# An antibody against a helix-turn-helix protein, mutation by mutation

A lysine on one of the target's helices lay between a tryptophan and an aspartate of the starting antibody, offering both a hydrocarbon stem to pack against and a charged tip to pair with. The target was a DNA-binding helix-turn-helix protein from Bacillota, possibly a single domain of it, and the binder was an antibody Fv.

Target sequence: MEKFQVCNSVSVIRKERGYTQLKLAKLADFSQQYISNIERGVLIPSIAKAIKLAEVLGVCHGELFFKCEIKD

Starting Fv: VH: QVQLVQSGAEVKKPGASVKVSCKASGYTFTNNWYNWVRQAPGQGLEWMGDIYPGKDYTQYDKKFQGRVTMTRDTSISTAYMELSRLRSDDTAVYYCARPDVRSPRGHPEMVWGQGTTVTVSS VL: DIQMTQSPSFLSASVGDRVTITCRASQGIDNLRAWYQQKPEKAPKRLIYADNILESGVPSRFSGSGSGTEFTLTISSLQPEDFATYYCQQTSDDSVTFGQGTKLEIK

Backbone model:
């Protein structure tokens, strides 16, 4: 079985929309720390929360969270 | 297209308050942050704060904390900035501005109101 | 507070010149950077946001770049309509700060 992790493009897409972490958090009804933890890969949100965040950012959730290879 | 129309010029005495309005016309008032920026004569731009009308979230620059209040009336798509205890160095043009984001995937464009001149003189 | 120091404060240049304006932040943080153009008696116009993304309708001769505490606006071939005052801006969770401005005048 191939090992993988979930990576995200939240920081890149958020910045393309012109949002600070705090402003994105307020739009999505999350805390700023939750957004920060997601962006740093410390936390993987539930599918429901990932979909909500993707809707706020105007992308499909698969564009926002995706399979990536494990790095050292 | 979002248009921002601000209230007219004001002349105030030191110690008074001023409340500037910024009426949005367009599809949606509540879906982004309205920024307030001022510019004293011959000076640069100074950010005062912003408001997210959908949830009445506000954020103020420390320089204005305690003197500025930003509010909104969603029924008339209008944002407000009130500055109290006016001083002569509050004489400036006051702008409201927001991104024009019709959809979250749209390329944002910054839309500015026409500016409101506030003159504070004794 | 993050201080923004913009240089030069005044720039005289000719049509066709390559022009660079620099901003330096007092602290290195993960923030959003923007550039504004303002002509006399007009509201500012944002040219670049999120460090290097051009606003819709802004000519490709404008570009933004930078890293850490320093970022720049470049105009690759100056046009007559580009003579204006330019402001940098940083946006972070804690603050929004403008540079003091650069007045770009025709030589």
């Amino acid at each position: 079985m191939e090992k993988f992790q979930v990576c995200n493009s939240v920081s890149v897409i958020r910045k393309e929309r012109g949002y600070t972490q705090l402003k994105l958090a307020k739009l999505a009804d999350f805390s700023q720390q939750y957004i920060s933890n997601i962006e740093r890969g410390v936390l993987i949100p539930s599918i429901a929360k990932a979909i909500k965040l993707a809707e706020v950012l105007g992308v499909c959730h698969g564009e926002l969270f995706f399979k990536c290879e494990i790095k050292d | 297209q979002v248009q921002l129309v601000q209230s007219g010029a004001e002349v105030k005495k030191p110690g008074a308050s001023v409340k500037v309005s910024c009426k949005a016309s367009g599809y949606t008032f509540t879906n982004n942050w309205y920024n307030w920026v001022r510019q004293a004569p011959g000076q640069g731009l100074e950010w005062m704060g912003d408001i997210y009308p959908g949830k009445d979230y506000t954020q103020y620059d420390k320089k204005f904390q305690g003197r500025v209040t930003m509010t909104r009336d969603t029924s008339i798509s209008t944002a407000y900035m009130e500055l109290s205890r006016l001083r002569s160095d509050d004489t400036a043009v006051y702008y409201c501005a927001r991104p024009d984001v019709r959809s979250p995937r749209g390329h944002p464009e910054m839309v500015w109101g026409q500016g409101t001149t506030v003159t504070v003189s004794s | 507070d993050i201080q923004m120091t913009q240089s030069p404060s005044f720039l005289s240049a000719s049509v066709g010149d390559r022009v660079t304006i620099t901003c330096r932040a007092s602290q290195g943080i993960d923030n959003l950077r923007a550039w504004y153009q303002q002509k006399p008696e007009k509201a500012p116009k944002r040219l670049i946001y999120a460090d290097n993304i051009l606003e819709s309708g802004v000519p490709s001769r404008f570009s933004g770049s930078g890293s850490g505490t320093e970022f720049t606006l470049t105009i690759s071939s100056l046009q007559p309509e580009d003579f204006a005052t330019y402001y940098c801006q940083q946006t972070s969770d804690d603050s929004v700060t403008f540079g003091q401005g650069t007045k770009l005048e025709i030589k």

Every structure and outcome here came from a computational model's reading of the interface, with nothing measured at the bench. HC and LC mark the antibody's heavy and light chains, each numbered sequentially rather than by an antibody scheme. Each candidate was compared with the parent, the best design up to that point.

## The target's loop and the helix after it

That lysine was target Lys23, and just before it ran a short loop. The first candidate, LC Leu32Ile, changed a CDR-L1 residue that rested against target Lys15 and the loop's Gly18, Tyr19 and Thr20. The mutation was predicted to improve binding, and this candidate became the parent. Isoleucine touched the same residues, so the contacts did not explain the gain, though branching nearer the backbone may have suited the loop.

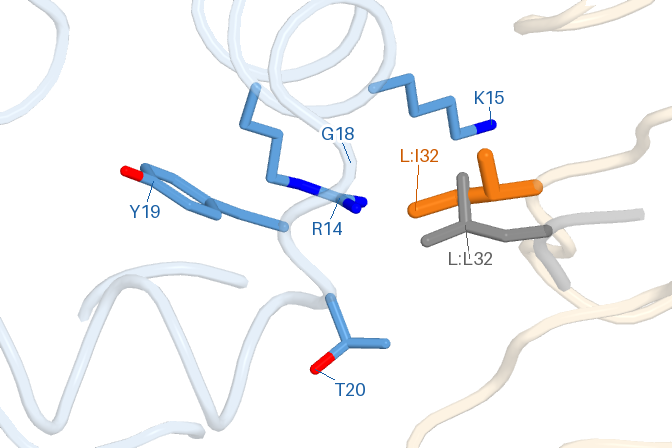
LC Leu32Ile beside target Lys15, Gly18, Tyr19 and Thr20, with the old side chain gray, the new one orange and target residues blue. In every panel, a dashed line is a polar contact in that particular model; some don't hold up in repeat predictions, and the text doesn't count them.

In CDR-H2, HC Tyr57Gln replaced a ring that lay along target Lys26 and hydrogen-bonded to its backbone. The modelled interaction got weaker, and the parent stayed. No reliable pose emerged, but glutamine plausibly lacked the broad face needed to cover a lysine's stem.

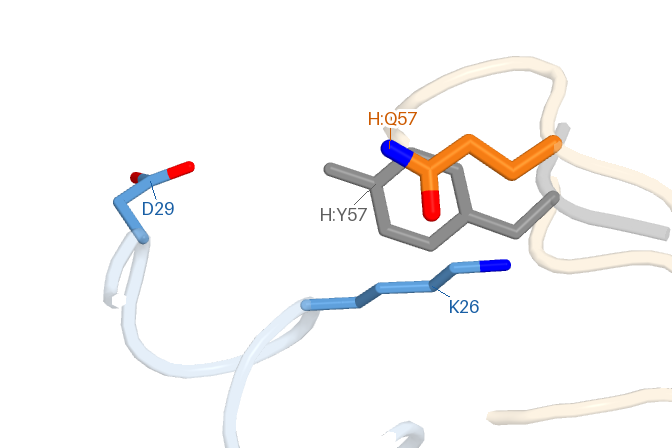
HC Tyr57Gln with target Lys26 and Asp29.

HC Tyr57Phe/LC Asp30Asn removed that tyrosine's hydroxyl and neutralized an aspartate that formed salt bridges with target Arg14 and Lys15, close to the like charge of Glu39. Predicted binding was essentially unchanged, and neither mutation was kept. Phenylalanine packed against target Lys26 and Leu27, while asparagine only grazed Arg14 and Gln21. Elsewhere, HC Lys55 lost its salt bridge to target Asp29 and the LC gained contacts. Set beside the glutamine result, this suggested that the ring mattered more than its hydroxyl, although the paired mutations could have offset each other.

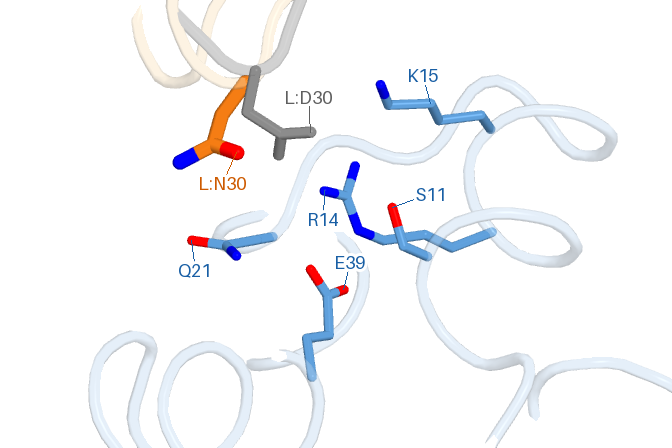
LC Asp30Asn among target Arg14, Lys15, Gln21 and Glu39.

The next candidate, HC Tyr57Gln/LC Ala50Asp, changed both the ring on target Lys26 and a CDR-L2 alanine resting on target Glu16. It was predicted to destabilize the complex severely and was dropped. The antibody could not be placed with confidence. An acid beside Glu16 may have compounded the loss of the ring.

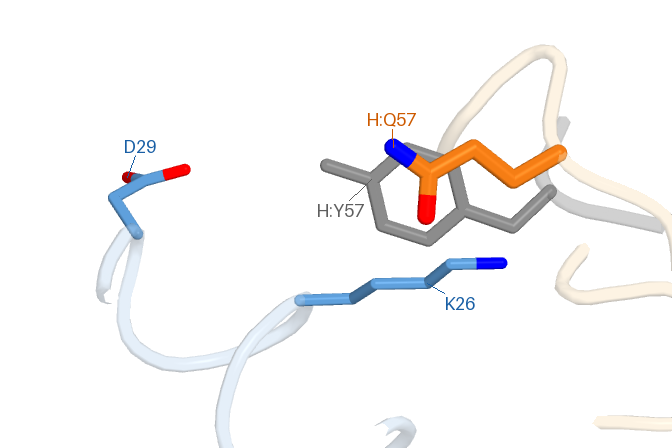
HC Tyr57Gln near target Lys26 and Asp29, with the variant laid onto the parent's pose.

LC Ser92Gln lengthened a CDR-L3 side chain that only brushed target Thr20. The modelled interaction held level, so the parent remained. Glutamine made equally little contact, and new contacts from LC Asp30 and LC Asp93 brought no evident benefit.

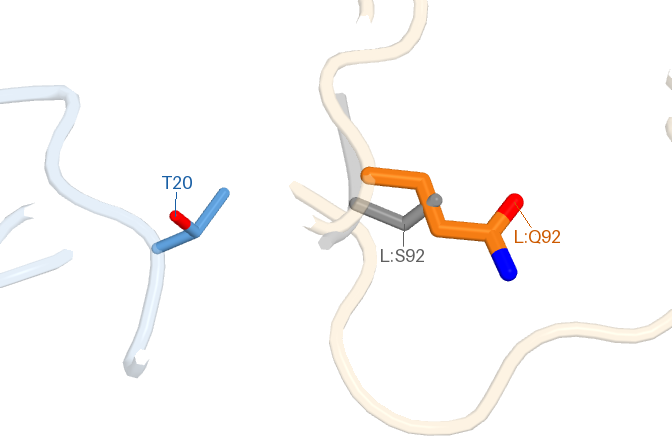
LC Ser92Gln next to target Thr20.

## The charged side chains of the site

LC Asp30Arg reversed the charge of the aspartate paired with target Arg14 and Lys15. This was predicted to impair binding and was not retained. There was no dependable structure to inspect, but repulsion from those basic residues would fit, since neutral asparagine had been tolerated in a paired candidate.

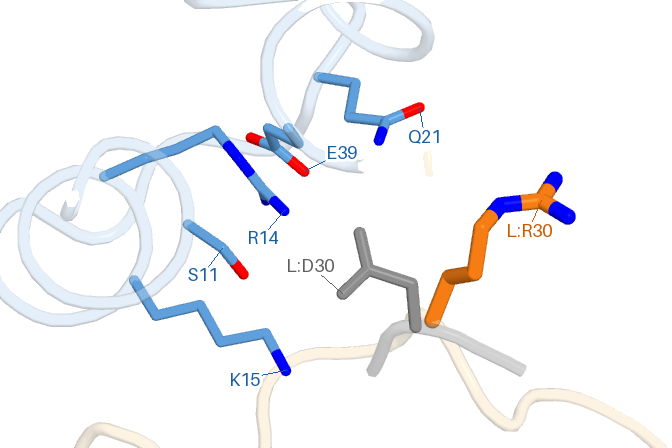
LC Asp30Arg with target Arg14, Lys15, Gln21 and Glu39.

With LC Ala50Glu, the alanine against target Glu16 was changed on its own. The prediction was for weaker binding, and alanine stayed. The pose was uncertain, leaving like-charge repulsion and crowding as possible causes.

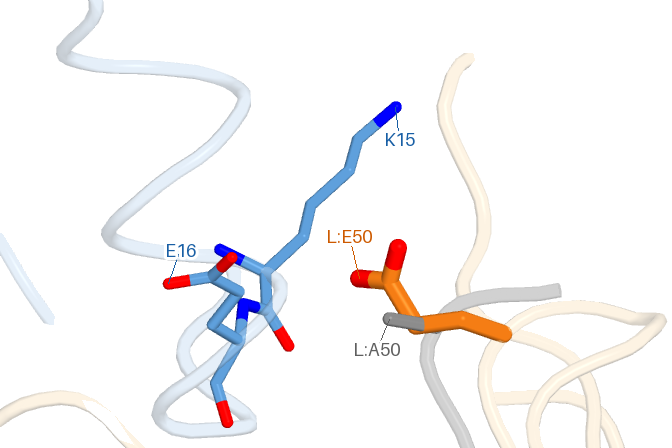
LC Ala50Glu beside target Lys15 and Glu16.

HC Asp50Glu added a methylene to the acid that formed a salt bridge with target Lys23. It made no appreciable difference to predicted binding and was not adopted. Glutamate kept the bridge, presumably because the flexible lysine could meet a carboxylate at either length.

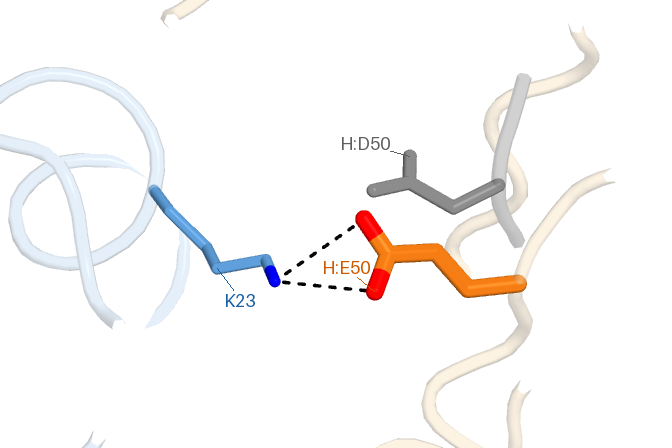
HC Asp50Glu with target Lys23.

HC His107Tyr/LC Ala50Arg altered neighbours of target Glu16, which the CDR-H3 histidine skimmed and the alanine packed against. The pair was predicted to weaken binding and was set aside, with no trustworthy pose. The tyrosine's share was unknown. Still, candidates with either charge at LC position 50 had now fallen behind, suggesting limited room there.

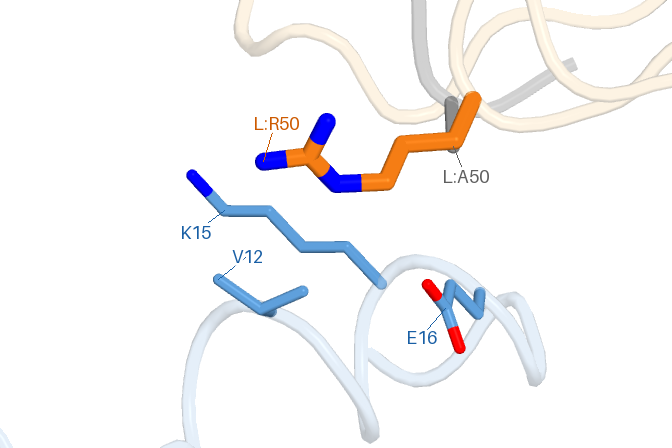
LC Ala50Arg near target Val12, Lys15 and Glu16.

## Around target Thr20 and Lys23

HC Trp33Leu/LC Asp93Gly made two side chains smaller. The CDR-H1 tryptophan had leaned on target Lys23, while the CDR-L3 aspartate had touched target Leu22 and hydrogen-bonded to its backbone and to Thr20. The modelled interaction got much stronger, and both mutations passed into the new parent.

The antibody shifted on the target. Leucine packed against target Tyr19 and Lys23 and made a backbone hydrogen bond to Tyr19, while glycine made one to Thr20. CDR-H2 gained contacts with target Lys23, Leu27 and Val56. LC Asp30 lost its salt bridges but also left the vicinity of target Glu39. Smaller side chains may have let the surfaces settle together differently, though neither mutation could be credited alone.

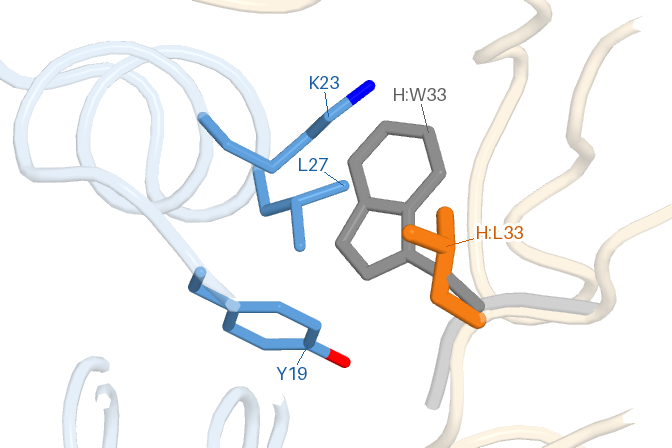
HC Trp33Leu with target Tyr19, Lys23 and Leu27, with the old binder laid onto the new pose.

## The helix end at target Glu16 and Arg17

LC Ile53Lys put a positive charge at a CDR-L2 position that had no consistent contact with the target. It was predicted to destabilize the complex, and the parent stood. Lysine did form a salt bridge with target Glu16, but HC hydrogen bonds to target Tyr19, Lys23 and Val56 disappeared. The local gain apparently failed to repay losses across the interface.

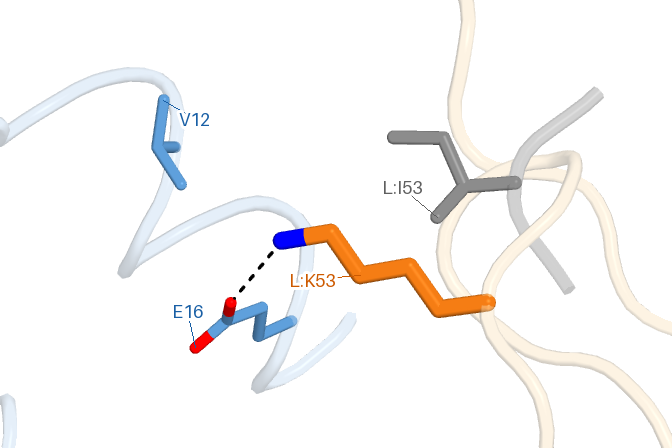
LC Ile53Lys with target Val12 and Glu16.

Then came HC Val101Tyr/HC Pro108Thr/LC Asn31Ser/LC Ile32Val. In CDR-H3, the valine had rested on target Arg17 and the proline on Glu16. In CDR-L1, the asparagine had grazed target Thr20 and the isoleucine had covered Lys15, Gly18 and Thr20. Together the mutations were predicted to strengthen binding, and all were carried forward.

Tyrosine kept the packing on target Arg17 and added a hydrogen bond to its backbone. Threonine made no lasting contact, while serine and valine touched what their predecessors had. HC Arg105 reached target Ile13 and LC Asp94 reached Leu22, although hydrogen bonds to target Tyr19 and Val56 were lost. The tyrosine was a plausible contributor, but its effect was not isolated.

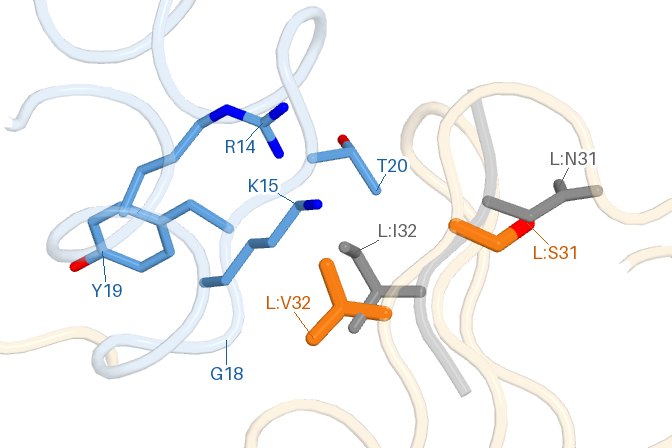
LC Asn31Ser/LC Ile32Val beside target Lys15, Gly18, Tyr19 and Thr20.

LC Ile53Lys was tried again on this parent, where the isoleucine lightly touched target Glu16. This time predicted binding hardly moved, and the mutation was left out. The salt bridge to Glu16 formed again, without the earlier losses. The mutation's cost thus seemed to depend on its background, and in neither case did the bridge bring a net gain.

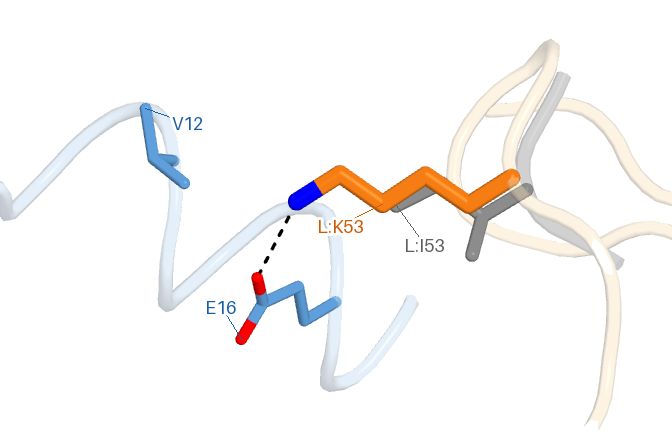
LC Ile53Lys in the newer parent, near target Val12 and Glu16.

## CDR-L3 and the heavy-chain face

LC Gly93Asp restored the original side chain where glycine made a backbone hydrogen bond to target Thr20. The reversal was predicted to impair binding, so glycine stayed. Aspartate touched target Leu22, but the Thr20 bond vanished, as did the backbone hydrogen bond between LC Asp94 and target Lys23. This single mutation supported a role for glycine itself, perhaps in letting CDR-L3 approach closely.

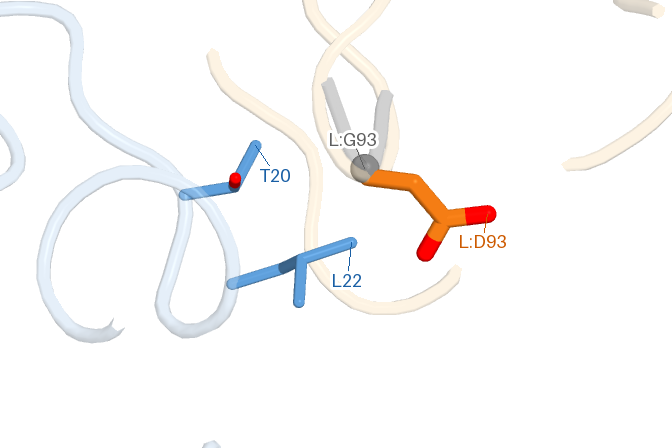
LC Gly93Asp with target Thr20 and Leu22.

LC Ser92Tyr/LC Asp94Glu changed both neighbours of that glycine. The serine had scarcely reached target Thr20, whereas the aspartate had packed against Leu22, made the backbone bond with Lys23 and formed a salt bridge with Lys26. The modelled interaction got far weaker, and the candidate was discarded. Tyrosine remained peripheral, glutamate held no steady contact, and HC Leu33 came off target Lys23. Losing the aspartate's contacts seemed the likelier cause, though tyrosine's bulk could have contributed.

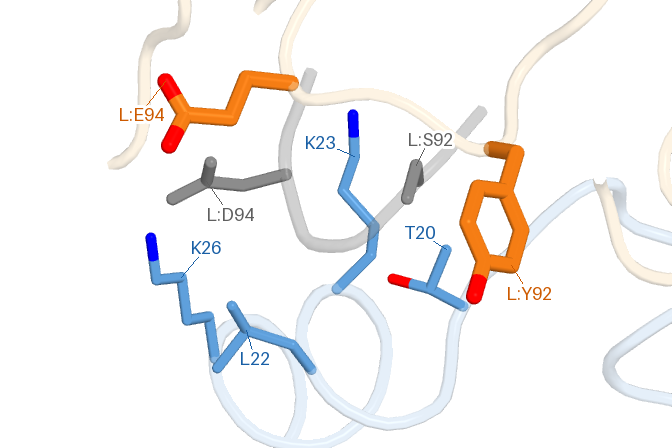
LC Ser92Tyr/LC Asp94Glu near target Thr20, Leu22, Lys23 and Lys26.

HC Leu33Arg/HC Tyr101Trp replaced the leucine nestled among target Tyr19, Lys23 and Leu27, along with the tyrosine bonded to the backbone of target Arg17. The combination was predicted to weaken binding greatly, and the parent was kept. Without a credible pose, the cause stayed open. Arginine would have brought positive charge into a largely nonpolar contact beside a lysine, while tryptophan was bulkier than tyrosine and lacked its hydroxyl.

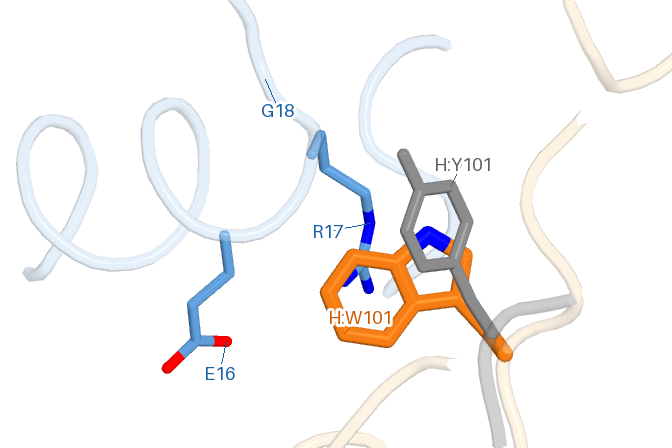
HC Tyr101Trp near target Glu16, Arg17 and Gly18, with the variant laid onto the parent's pose.

## The whole interface

The best design was the twelfth candidate, carrying HC Trp33Leu/Val101Tyr/Pro108Thr and LC Asn31Ser/Leu32Val/Asp93Gly relative to the start. These mutations were predicted to improve binding greatly, and the interface was modelled with confidence.

Final Fv: VH: QVQLVQSGAEVKKPGASVKVSCKASGYTFTNNLYNWVRQAPGQGLEWMGDIYPGKDYTQYDKKFQGRVTMTRDTSISTAYMELSRLRSDDTAVYYCARPDYRSPRGHTEMVWGQGTTVTVSS VL: DIQMTQSPSFLSASVGDRVTITCRASQGIDSVRAWYQQKPEKAPKRLIYADNILESGVPSRFSGSGSGTEFTLTISSLQPEDFATYYCQQTSGDSVTFGQGTKLEIK

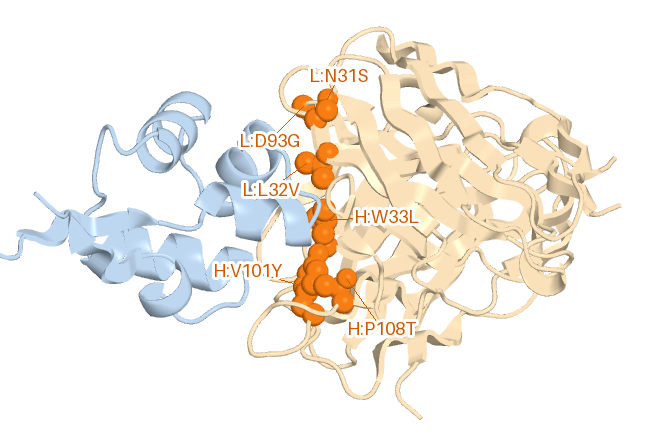
The final complex, with the target pale blue, the binder pale orange and side chains that differ from the start as orange spheres.

On the heavy chain, the predictions favored nonpolar packing and an opposite charge around target Lys23: leucine at HC 33, either acid at HC 50, and an aromatic ring at HC 57 lying over target Lys26 and Leu27. HC Tyr101 held target Arg17, though both it and HC Leu33 had arrived with other mutations. HC Tyr52, Lys55 and Arg105 also carried contacts but were never varied.

On the light chain, the predictions favored compact residues: a branched hydrophobic side chain at LC 32 against the target's loop, alanine at LC 50, glycine at LC 93 beside target Thr20, and probably the short aspartate at LC 94 for target Lys26.

They argued against glutamine at HC 57, arginine at LC 30, larger charged residues at LC 50 and aspartate at LC 93, and less directly against arginine at HC 33 or tryptophan at HC 101. An added salt bridge to target Glu16 earned nothing, whereas the largest predicted gain came with smaller side chains and a shifted pose.